# Tuning a minibinder against RepB

## The starting design

The starting design was a helical minibinder of 65 residues, set against RepB from Bacilli, possibly just one domain of that protein.

Target sequence: MHNKKKNAGLRARNWTLIIYLDSAPENWKEILTETGVPWAHSPLHDKDVDVNGCILKPHYHVVIKFSLLKSYQQMLKLTGKLRAPNPQVCVSLVGSVVHFTHSNKSDKEKYQYDQQEIESYNGLDIEELLKPTKTEMNEILKEIRAFIIENDIQEFWRLCQYADKETSNWSRVINTKHTLINQFVTSYRHSRDKRKEVLQVDEIQLESALCLPTITTIEEYKKSQKNAELQALGVKEYQESYECQYSVQV

Starting binder: MALIADLTYSEFVDAAYDYNLEYQERGDGGDYDPDDPLVQIMQAIAENADADEDEGDALFRRLRR

Here is the predicted structure of the unmutated complex.
């Protein structure tokens, strides 16, 4: 009985593979580029460790975007030329590129490689791939606005400084929506400043109200004198519900 | 052991990547298990979504039950 072909029926447009420098031909990048399809490779992974803490062989992760479905068998011809391990289907180009640097959630405790060392060929646009979706954009905007309020961020540069030190998508969202986010920071700051002005005015008003017994006293005194004069003349007047105490200063 | 139905698309993408990484680290090039629900969903998305994250998410939500 003949063995079935490995992974019969497995087809995808997008594929990943690994390049080991000690096995691959020196022209491995040219082999991939000559396919004419967009592709990219990770930074050199020379600091990955196994479960025992032993350093793994240096390697590149590769993602390839075909315009047409490729079978596993067609991909085996390519990995054969590269002297690479067997290829894998790529579920998400974005997911693969995020794994290039270990910036995904599951790899946060691994060594973090520099995204600037990613190289792309034949028009694979890494910047465009890493762009948040509309849904992700909206979620990140909500997070940023909450962070601004919770941490009393009053200057846009402070927000940018925080985002630059994190491995999140915040820097991309801030760069894309910088006008909107800067306006939010400014509006938040102005609202805080207006609250301080209102509190200061209220404190002055309260202190003035406590001192207003002097002013009220003079006014009540004047009304009291007016009422006494009118009563002396036999003219009835409305009754004051309070007395003006300006009698001292007047 | 989280069920696939309980995963977000992003969590599924990470799980699929980890599955592929384990396969590649073995170095023997073993076959995907065609009866594994993770492999079935991974293959369906890889074949049909063409790396569109919104299409992949929508397809995943339909397939995870």
């Amino acid at each position: 009985m003949h063995n079935k072909k490995k992974n019969a029926g497995l087809r995808a447009r997008n594929w990943t593979l690994i390049i080991y420098l000690d096995s691959a031909p020196e022209n491995w990048k040219e082999i991939l580029t000559e396919t004419g399809v967009p592709w990219a490779h990770s930074p050199l992974h020379d600091k990955d460790v196994d479960v025992n803490g032993c350093i793994l062989k240096p390697h590149y992760h590769v993602v390839i975007k075909f315009s047409l479905l490729k079978s596993y068998q067609q991909m085996l011809k390519l990995t054969g030329k590269l002297r690479a391990p067997n290829p894998q289907v790529c579920v998400s180009l974005v997911g693969s590129v995020v794994h290039f640097t270990h910036s995904n959630k599951s790899d946060k405790e691994k060594y973090q490689y520099d995204q600037q060392e990613i190289e792309s060929y034949n028009g694979l646009d890494i910047e465009e791939l890493l762009k948040p979706t509309k849904t992700e954009m909206n979620e990140i905007l909500k997070e940023i606005r909450a962070f601004i309020i919770e941490n009393d961020i009053q200057e846009f540069w402070r927000l940018c400084q925080y985002a630059d030190k994190e491995t999140s998508n915040w820097s991309r969202v801030i760069n894309t929506k910088h006008t909107l986010i800067n306006q939010f920071v400014t509006s938040y700051r102005h609202s805080r400043d207006k609250r301080k002005e209102v509190l200061q005015v209220d404190e002055i008003q309260l202190e003035s109200a406590l001192c207003l017994p002097t002013i009220t006293t003079i006014e009540e005194y004047k009304k009291s004198q007016k009422n006494a004069e009118l009563q002396a003349l036999g003219v009835k007047e409305y009754q004051e519900s309070y007395e003006c105490q300006y009698s001292v200063q007047v | 052991m989280a069920l696939i139905a309980d995963l977000t698309y992003s969590e599924f993408v990470d799980a699929a990547y980890d599955y592929n990484l384990e396969y590649q680290e073995r170095g023997d090039g073993g076959d995907y298990d065609p009866d594994d629900p993770l492999v079935q969903i991974m293959q369906a998305i890889a074949e049909n979504a063409d790396a569109d994250e919104d299409e992949g998410d929508a397809l995943f939500r339909r397939l995870r039950r």

Nothing was measured: all structures and effects on binding were computed predictions.

The binder's first helix laid Val13, Tyr17, Asn20 and Gln24 along target Ser92, His99, Gln88 and Ile18. The following loop reached the target's N-terminal segment, while the second helix covered target Val89 and Val91. Beyond it, a short loop and the third helix met target Arg13 and the stretch from Ser92 to Val94. Each step altered the best design so far, called the template, and was judged against it.

## Step 1: N20K

Binder Asn20, in helix 1, lay against target Gln88 and hydrogen-bonded to the backbone of target Val89. N20K was predicted to destabilize the complex. Lysine still touched Gln88 but lost the backbone bond, probably because its long chain could not place a polar group where the short amide had.

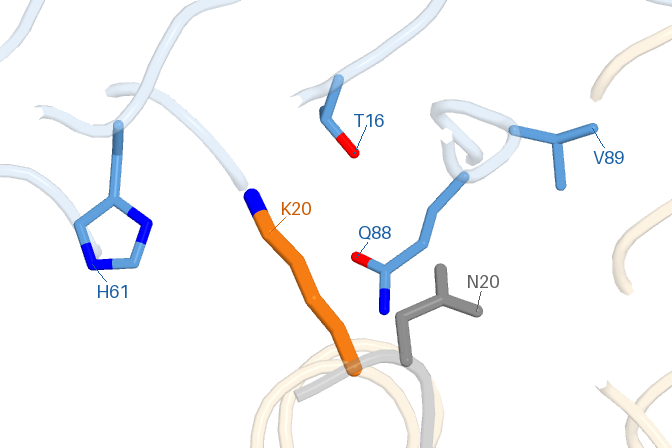
N20K near target Gln88 and Val89, with the old side chain gray, the new one orange and target residues blue. Here and below, any dashes link polar atoms that lie close in one sampled model; the text counts only contacts that most of the models share.

## Step 2: N20T + E25Y

This step replaced binder Asn20 together with Glu25, a helix 1 residue that only grazed target Leu56. I'd call the pair a heavy loser for predicted binding. The variant could not be placed reliably on the target. Threonine may have been too short to make asparagine's bond, but the tyrosine could also have been responsible.

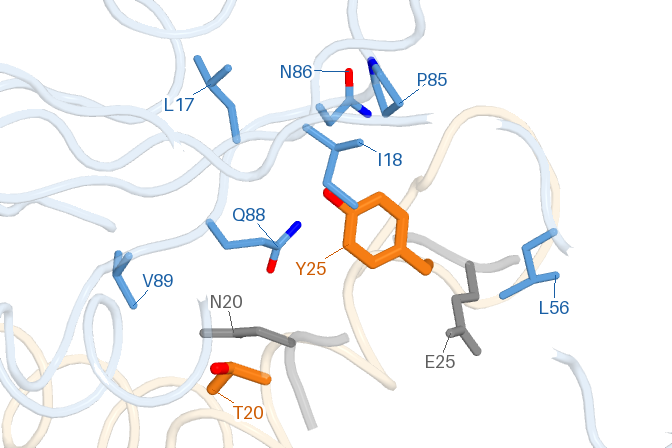
N20T + E25Y laid onto the template's pose, near target Leu56, Gln88 and Val89.

## Step 3: D18P + Y23I

In the binder's first helix, Asp18 had no lasting contact with the target, and Tyr23 brushed target Gln88. The computed effect on binding was strongly unfavorable. Neither position changed its contacts appreciably. Proline lacks the backbone NH that a helix needs, so a disturbed helix was a plausible cause, although D18P was never tried alone.

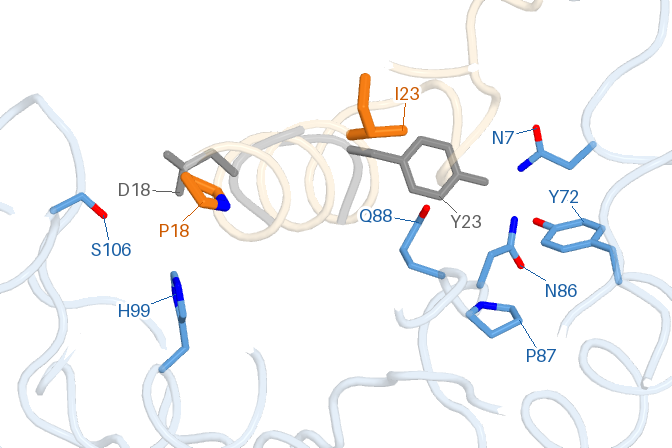
D18P + Y23I with target Tyr72, Gln88, His99 and Ser106.

## Step 4: Y17P

Binder Tyr17 rested against target His99 from within helix 1. Predicted binding by the Y17P variant trailed far behind the template's. Proline still reached His99, and binder Phe12 and Ala16 gained contact with target Val91. The damage therefore more likely came from strain in the helix than from the loss of a partner.

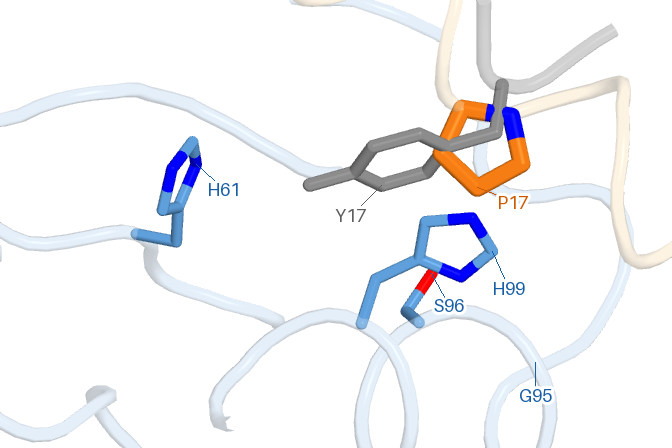
Y17P beside target Gly95, Ser96 and His99.

## Step 5: A16F + D18E

Binder Ala16, also in helix 1, just reached target Val91, while binder Asp18 had no regular partner. Next to the template, the variant was predicted to bind about equally well, and it was not kept. Phenylalanine covered target Val89 and Val91, but glutamate approached the like charge of target Asp107. A hydrophobic gain and a repulsion may have cancelled, or both may have mattered little.

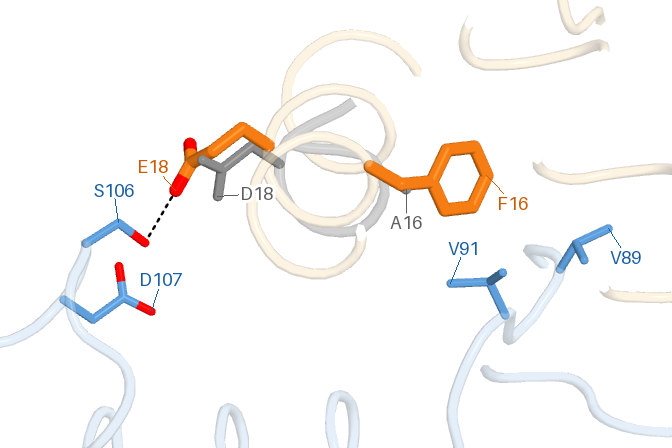
A16F + D18E with target Val89, Val91 and Asp107.

## Step 6: A46V

Binder Ala46, in helix 2, held its methyl group against target Val89. A46V destabilized the modelled complex. Valine also reached target Ala12 and Val91, yet binder Ile45 left Val91 and binder Glu47 lost its salt bridge to target Arg11. The branched side chain probably wedged apart closely fitted surfaces.

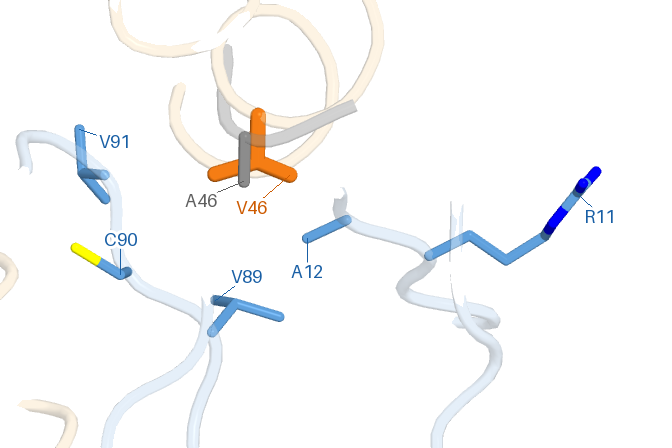
A46V among target Ala12, Val89 and Val91.

## Step 7: D50A

Binder Asp50, in the loop after helix 2, leaned on target Arg13. I'd call D50A a loser for predicted binding. Alanine kept that contact, but removing a negative charge beside arginine likely gave up an electrostatic attraction.

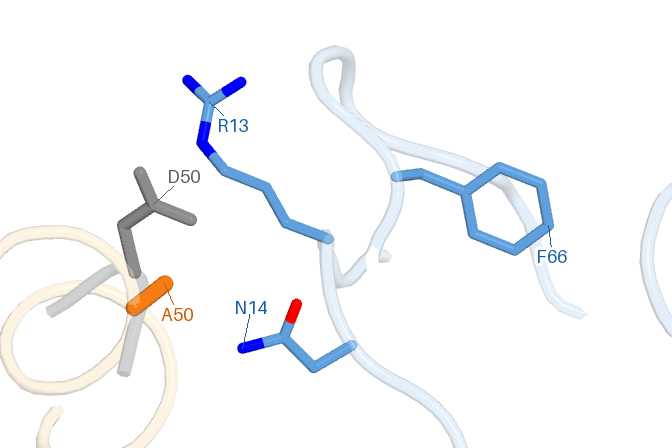
D50A beside target Arg13 and Asn14.

## Step 8: A46D + A51V

Binder Ala46 touched target Val89, and Ala51, in the following binder loop, touched target Leu93. The predicted effect of replacing both was highly unfavorable. No dependable bound arrangement emerged. Burying a carboxylate against valine could explain this, as could crowding in the loop; the step did not separate the two.

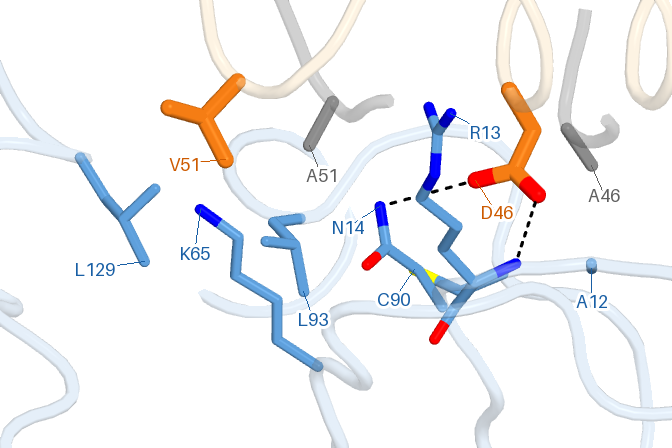
A46D + A51V with target Ala12, Asn14 and Leu93.

## Step 9: A51S

Here binder Ala51, with its methyl group against target Leu93, was changed alone. A51S was predicted to stabilize the complex, and the variant became the template. Serine kept the contact and added hydrogen bonds to target Asn14 and the Leu93 backbone. Its hydroxyl apparently satisfied nearby polar groups with little extra bulk, outweighing the loss of the salt bridge from binder Glu47 to target Arg11.

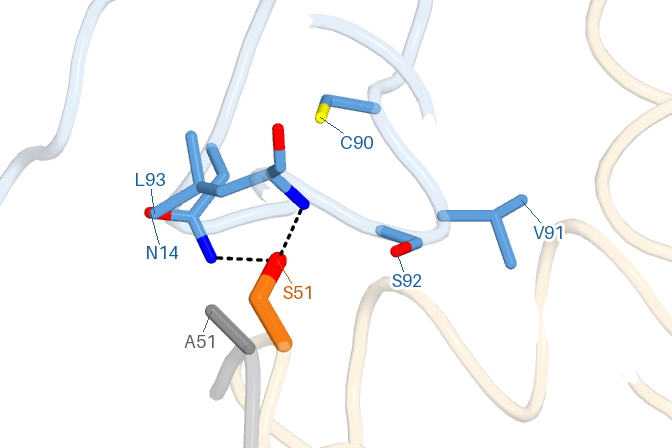
A51S beside target Asn14 and Leu93.

## Step 10: G30K

Binder Gly30, in the loop after helix 1, made glancing contact with target Lys6 and Asn7. Modelled binding by G30K fell short of the new template's. Lysine found no consistent partner, and the backbone of binder Asp28 lost a hydrogen bond to target Lys6. The loop may have needed glycine's flexibility, or the lysine-rich target segment may have repelled the added charge.

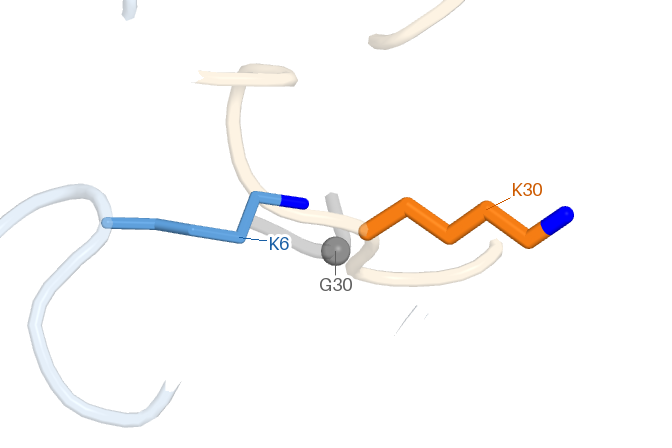
G30K near target Lys6.

## Step 11: A46V with Ser51 present

In this template, binder Ala46 lightly touched target Ala12, Arg13, Val89 and Cys90. By comparison, the A46V variant was predicted to bind far worse. Valine again met target Ala12, Val89 and Val91, and binder Ile45 again left Val91. Seeing this in both backgrounds supported the inference that the site had little spare room.

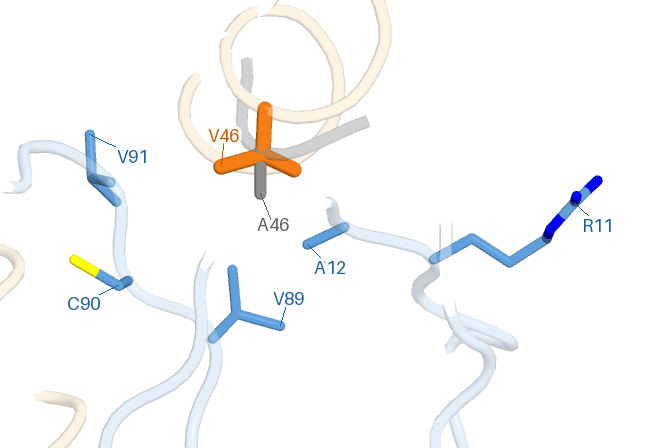
A46V with target Ala12, Val89, Cys90 and Val91.

## Step 12: Y17M

The ring of binder Tyr17 still lay on target His99. Y17M left the predicted stability of the complex essentially unchanged, so tyrosine stayed. Methionine touched target Gly95 and Ser96 as well as His99, while binder Ile45 lost target Val91. Read alongside Y17P, this suggested that an intact helix mattered more here than an aromatic ring.

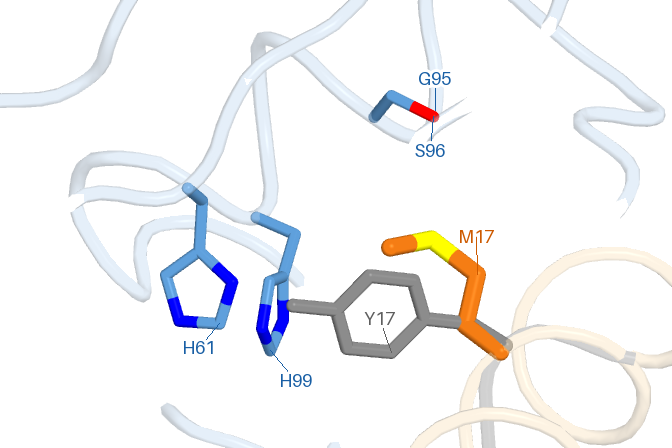
Y17M beside target Gly95, Ser96 and His99.

## Step 13: A46I + D54T

Binder Ala46 sat close to target Ala12 and Val89, and Asp54, in the binder's third helix, skimmed target Thr133 and Thr135. I'd call this pair a loser by a wide margin in predicted binding. Its placement was too uncertain to give contacts. Crowding by isoleucine would fit the valine results, although D54T may have contributed.

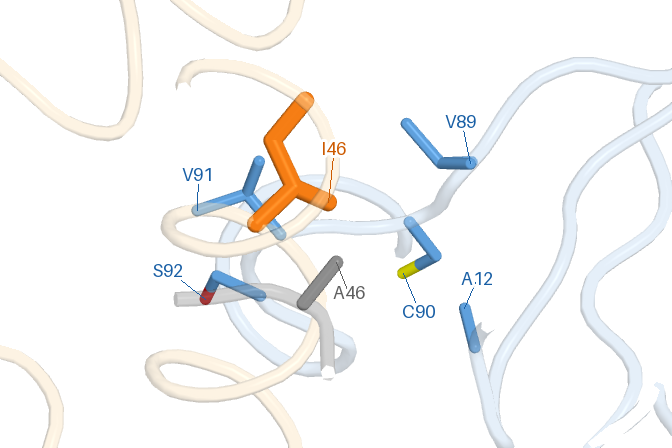
A46I laid onto the template's pose, among target Ala12, Val89 and Val91.

## Step 14: N20L + D50Y

Binder Asn20 retained its bond to the target's Val89 backbone. Binder Asp50 now formed a salt bridge with target Arg13 and a hydrogen bond with target Asn14. The computed effect of the substitutions on binding was very unfavorable. Leucine lay against target Gln88 and Val89, and tyrosine against Arg13, but those polar bonds were gone. Packing apparently could not replace them, though each position's share was unknown.

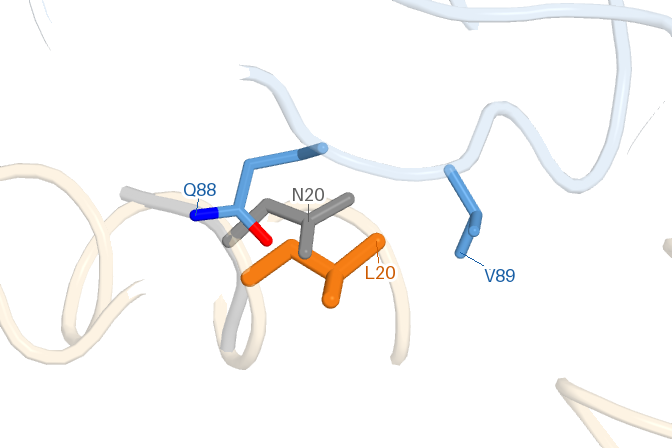
N20L beside target Gln88 and Val89.

## Step 15: Q24M + D31E

Binder Gln24, late in helix 1, touched target Ile18 and Pro85 and hydrogen-bonded to target Gln88. Asp31, in the next binder loop, touched target Lys6. The variant's predicted binding surpassed the template's, and both substitutions were carried forward.

Methionine nestled among target Ile18, Pro85, Asn86 and Gln88, while glutamate stayed on Lys6. The backbone of binder Gly29 gained a hydrogen bond to Asn86, and binder Glu47 recovered its salt bridge to target Arg11. A flexible, nonpolar chain plausibly suited the isoleucine and proline, but this step alone could not assign credit.

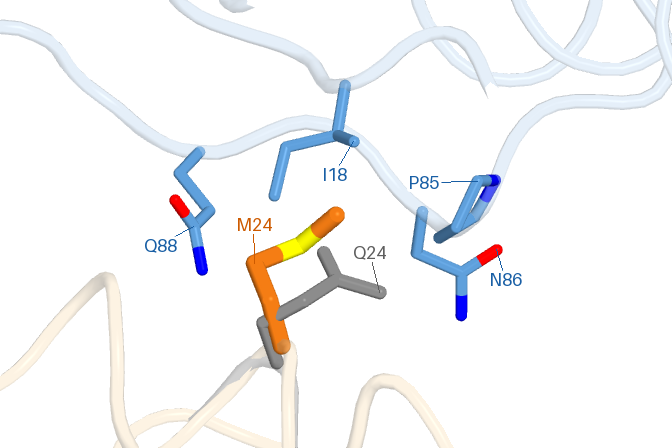
Q24M among target Ile18, Pro85, Asn86 and Gln88.

## Step 16: D18H + M24Q

Binder Asp18 still lacked a stable partner, and binder Met24 occupied the patch around target Ile18 and Pro85. The pair of substitutions was predicted to destabilize the complex. Histidine hydrogen-bonded to target Asp107, and glutamine to target Gln88 and the Asn86 backbone. However, binder Tyr23 lost its hydrogen bond to target Tyr72 and its contact with Gln88. The new bonds may have earned little because they merely replaced bonds to water.

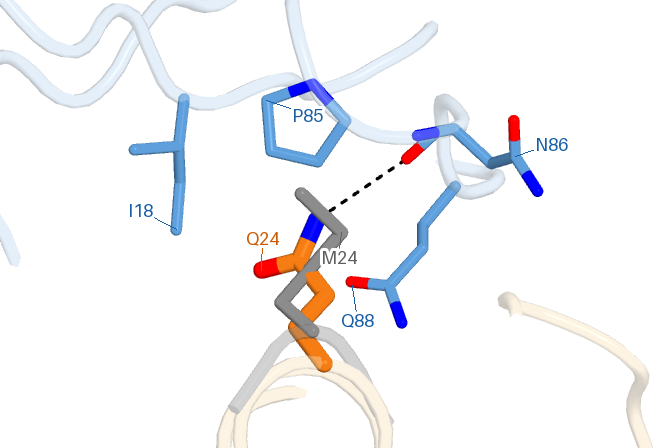
M24Q with target Ile18, Pro85, Asn86 and Gln88.

## Step 17: M24Q

Binder Met24, on that same patch, was reverted alone, leaving binder Glu31 in place. I'd call M24Q a loser for expected binding. Glutamine kept target Ile18 and Gln88 but lost Pro85 and Asn86, and binder Tyr23 again lost its partners. This isolated a benefit from methionine, probably through fuller packing and better positioning of its neighbor. The value of D31E remained unsettled.

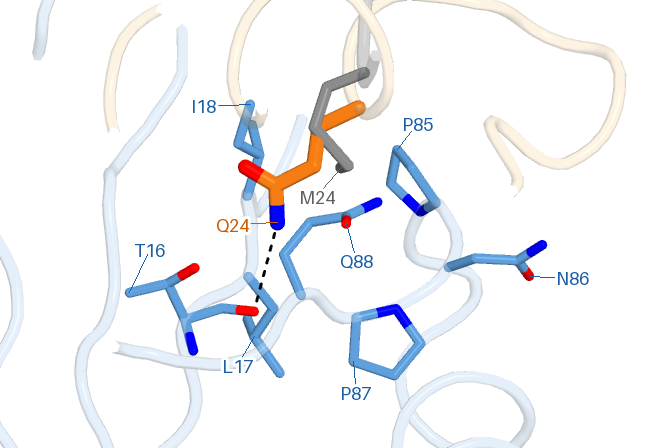
M24Q near target Ile18 and the stretch from Pro85 to Gln88.

## The final design

The best design was the template from step 15, carrying Q24M + D31E + A51S. It was predicted to bind far better than the starting design, and its interface was modelled with confidence.

Final binder: MALIADLTYSEFVDAAYDYNLEYMERGDGGEYDPDDPLVQIMQAIAENADSDEDEGDALFRRLRR

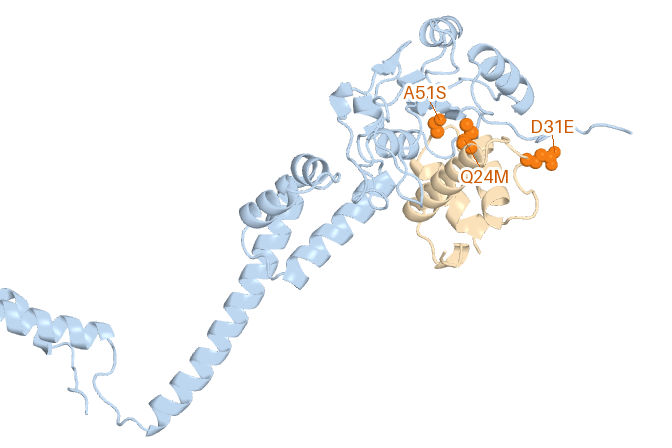
The final complex, with the target pale blue, the binder pale orange and side chains that differ from the start as orange spheres.

## What this target wants from a binder

The predictions most directly favored methionine at binder position 24, against target Ile18 and Pro85, and serine at 51, bonding to target Asn14. They also favored keeping the short amide of binder Asn20 at the target's Val89 backbone, the acidic Asp50 beside target Arg13, and a small alanine at 46 facing target Val89. Binder Met42 and Ile45 supplied hydrophobic contact with target Val91, and binder Glu47 paired with target Arg11, but those positions were never varied.

Binder position 17 accepted tyrosine or methionine against target His99, and phenylalanine at 16 was tolerated alongside D18E. The predictions argued against proline within helix 1, lysine in place of binder Gly30, branched bulk at 46, and giving up the polar groups at 20 and 50. Added contacts alone did not ensure better predicted binding, so a substitution was best judged by what its neighbors lost as well as by what it gained.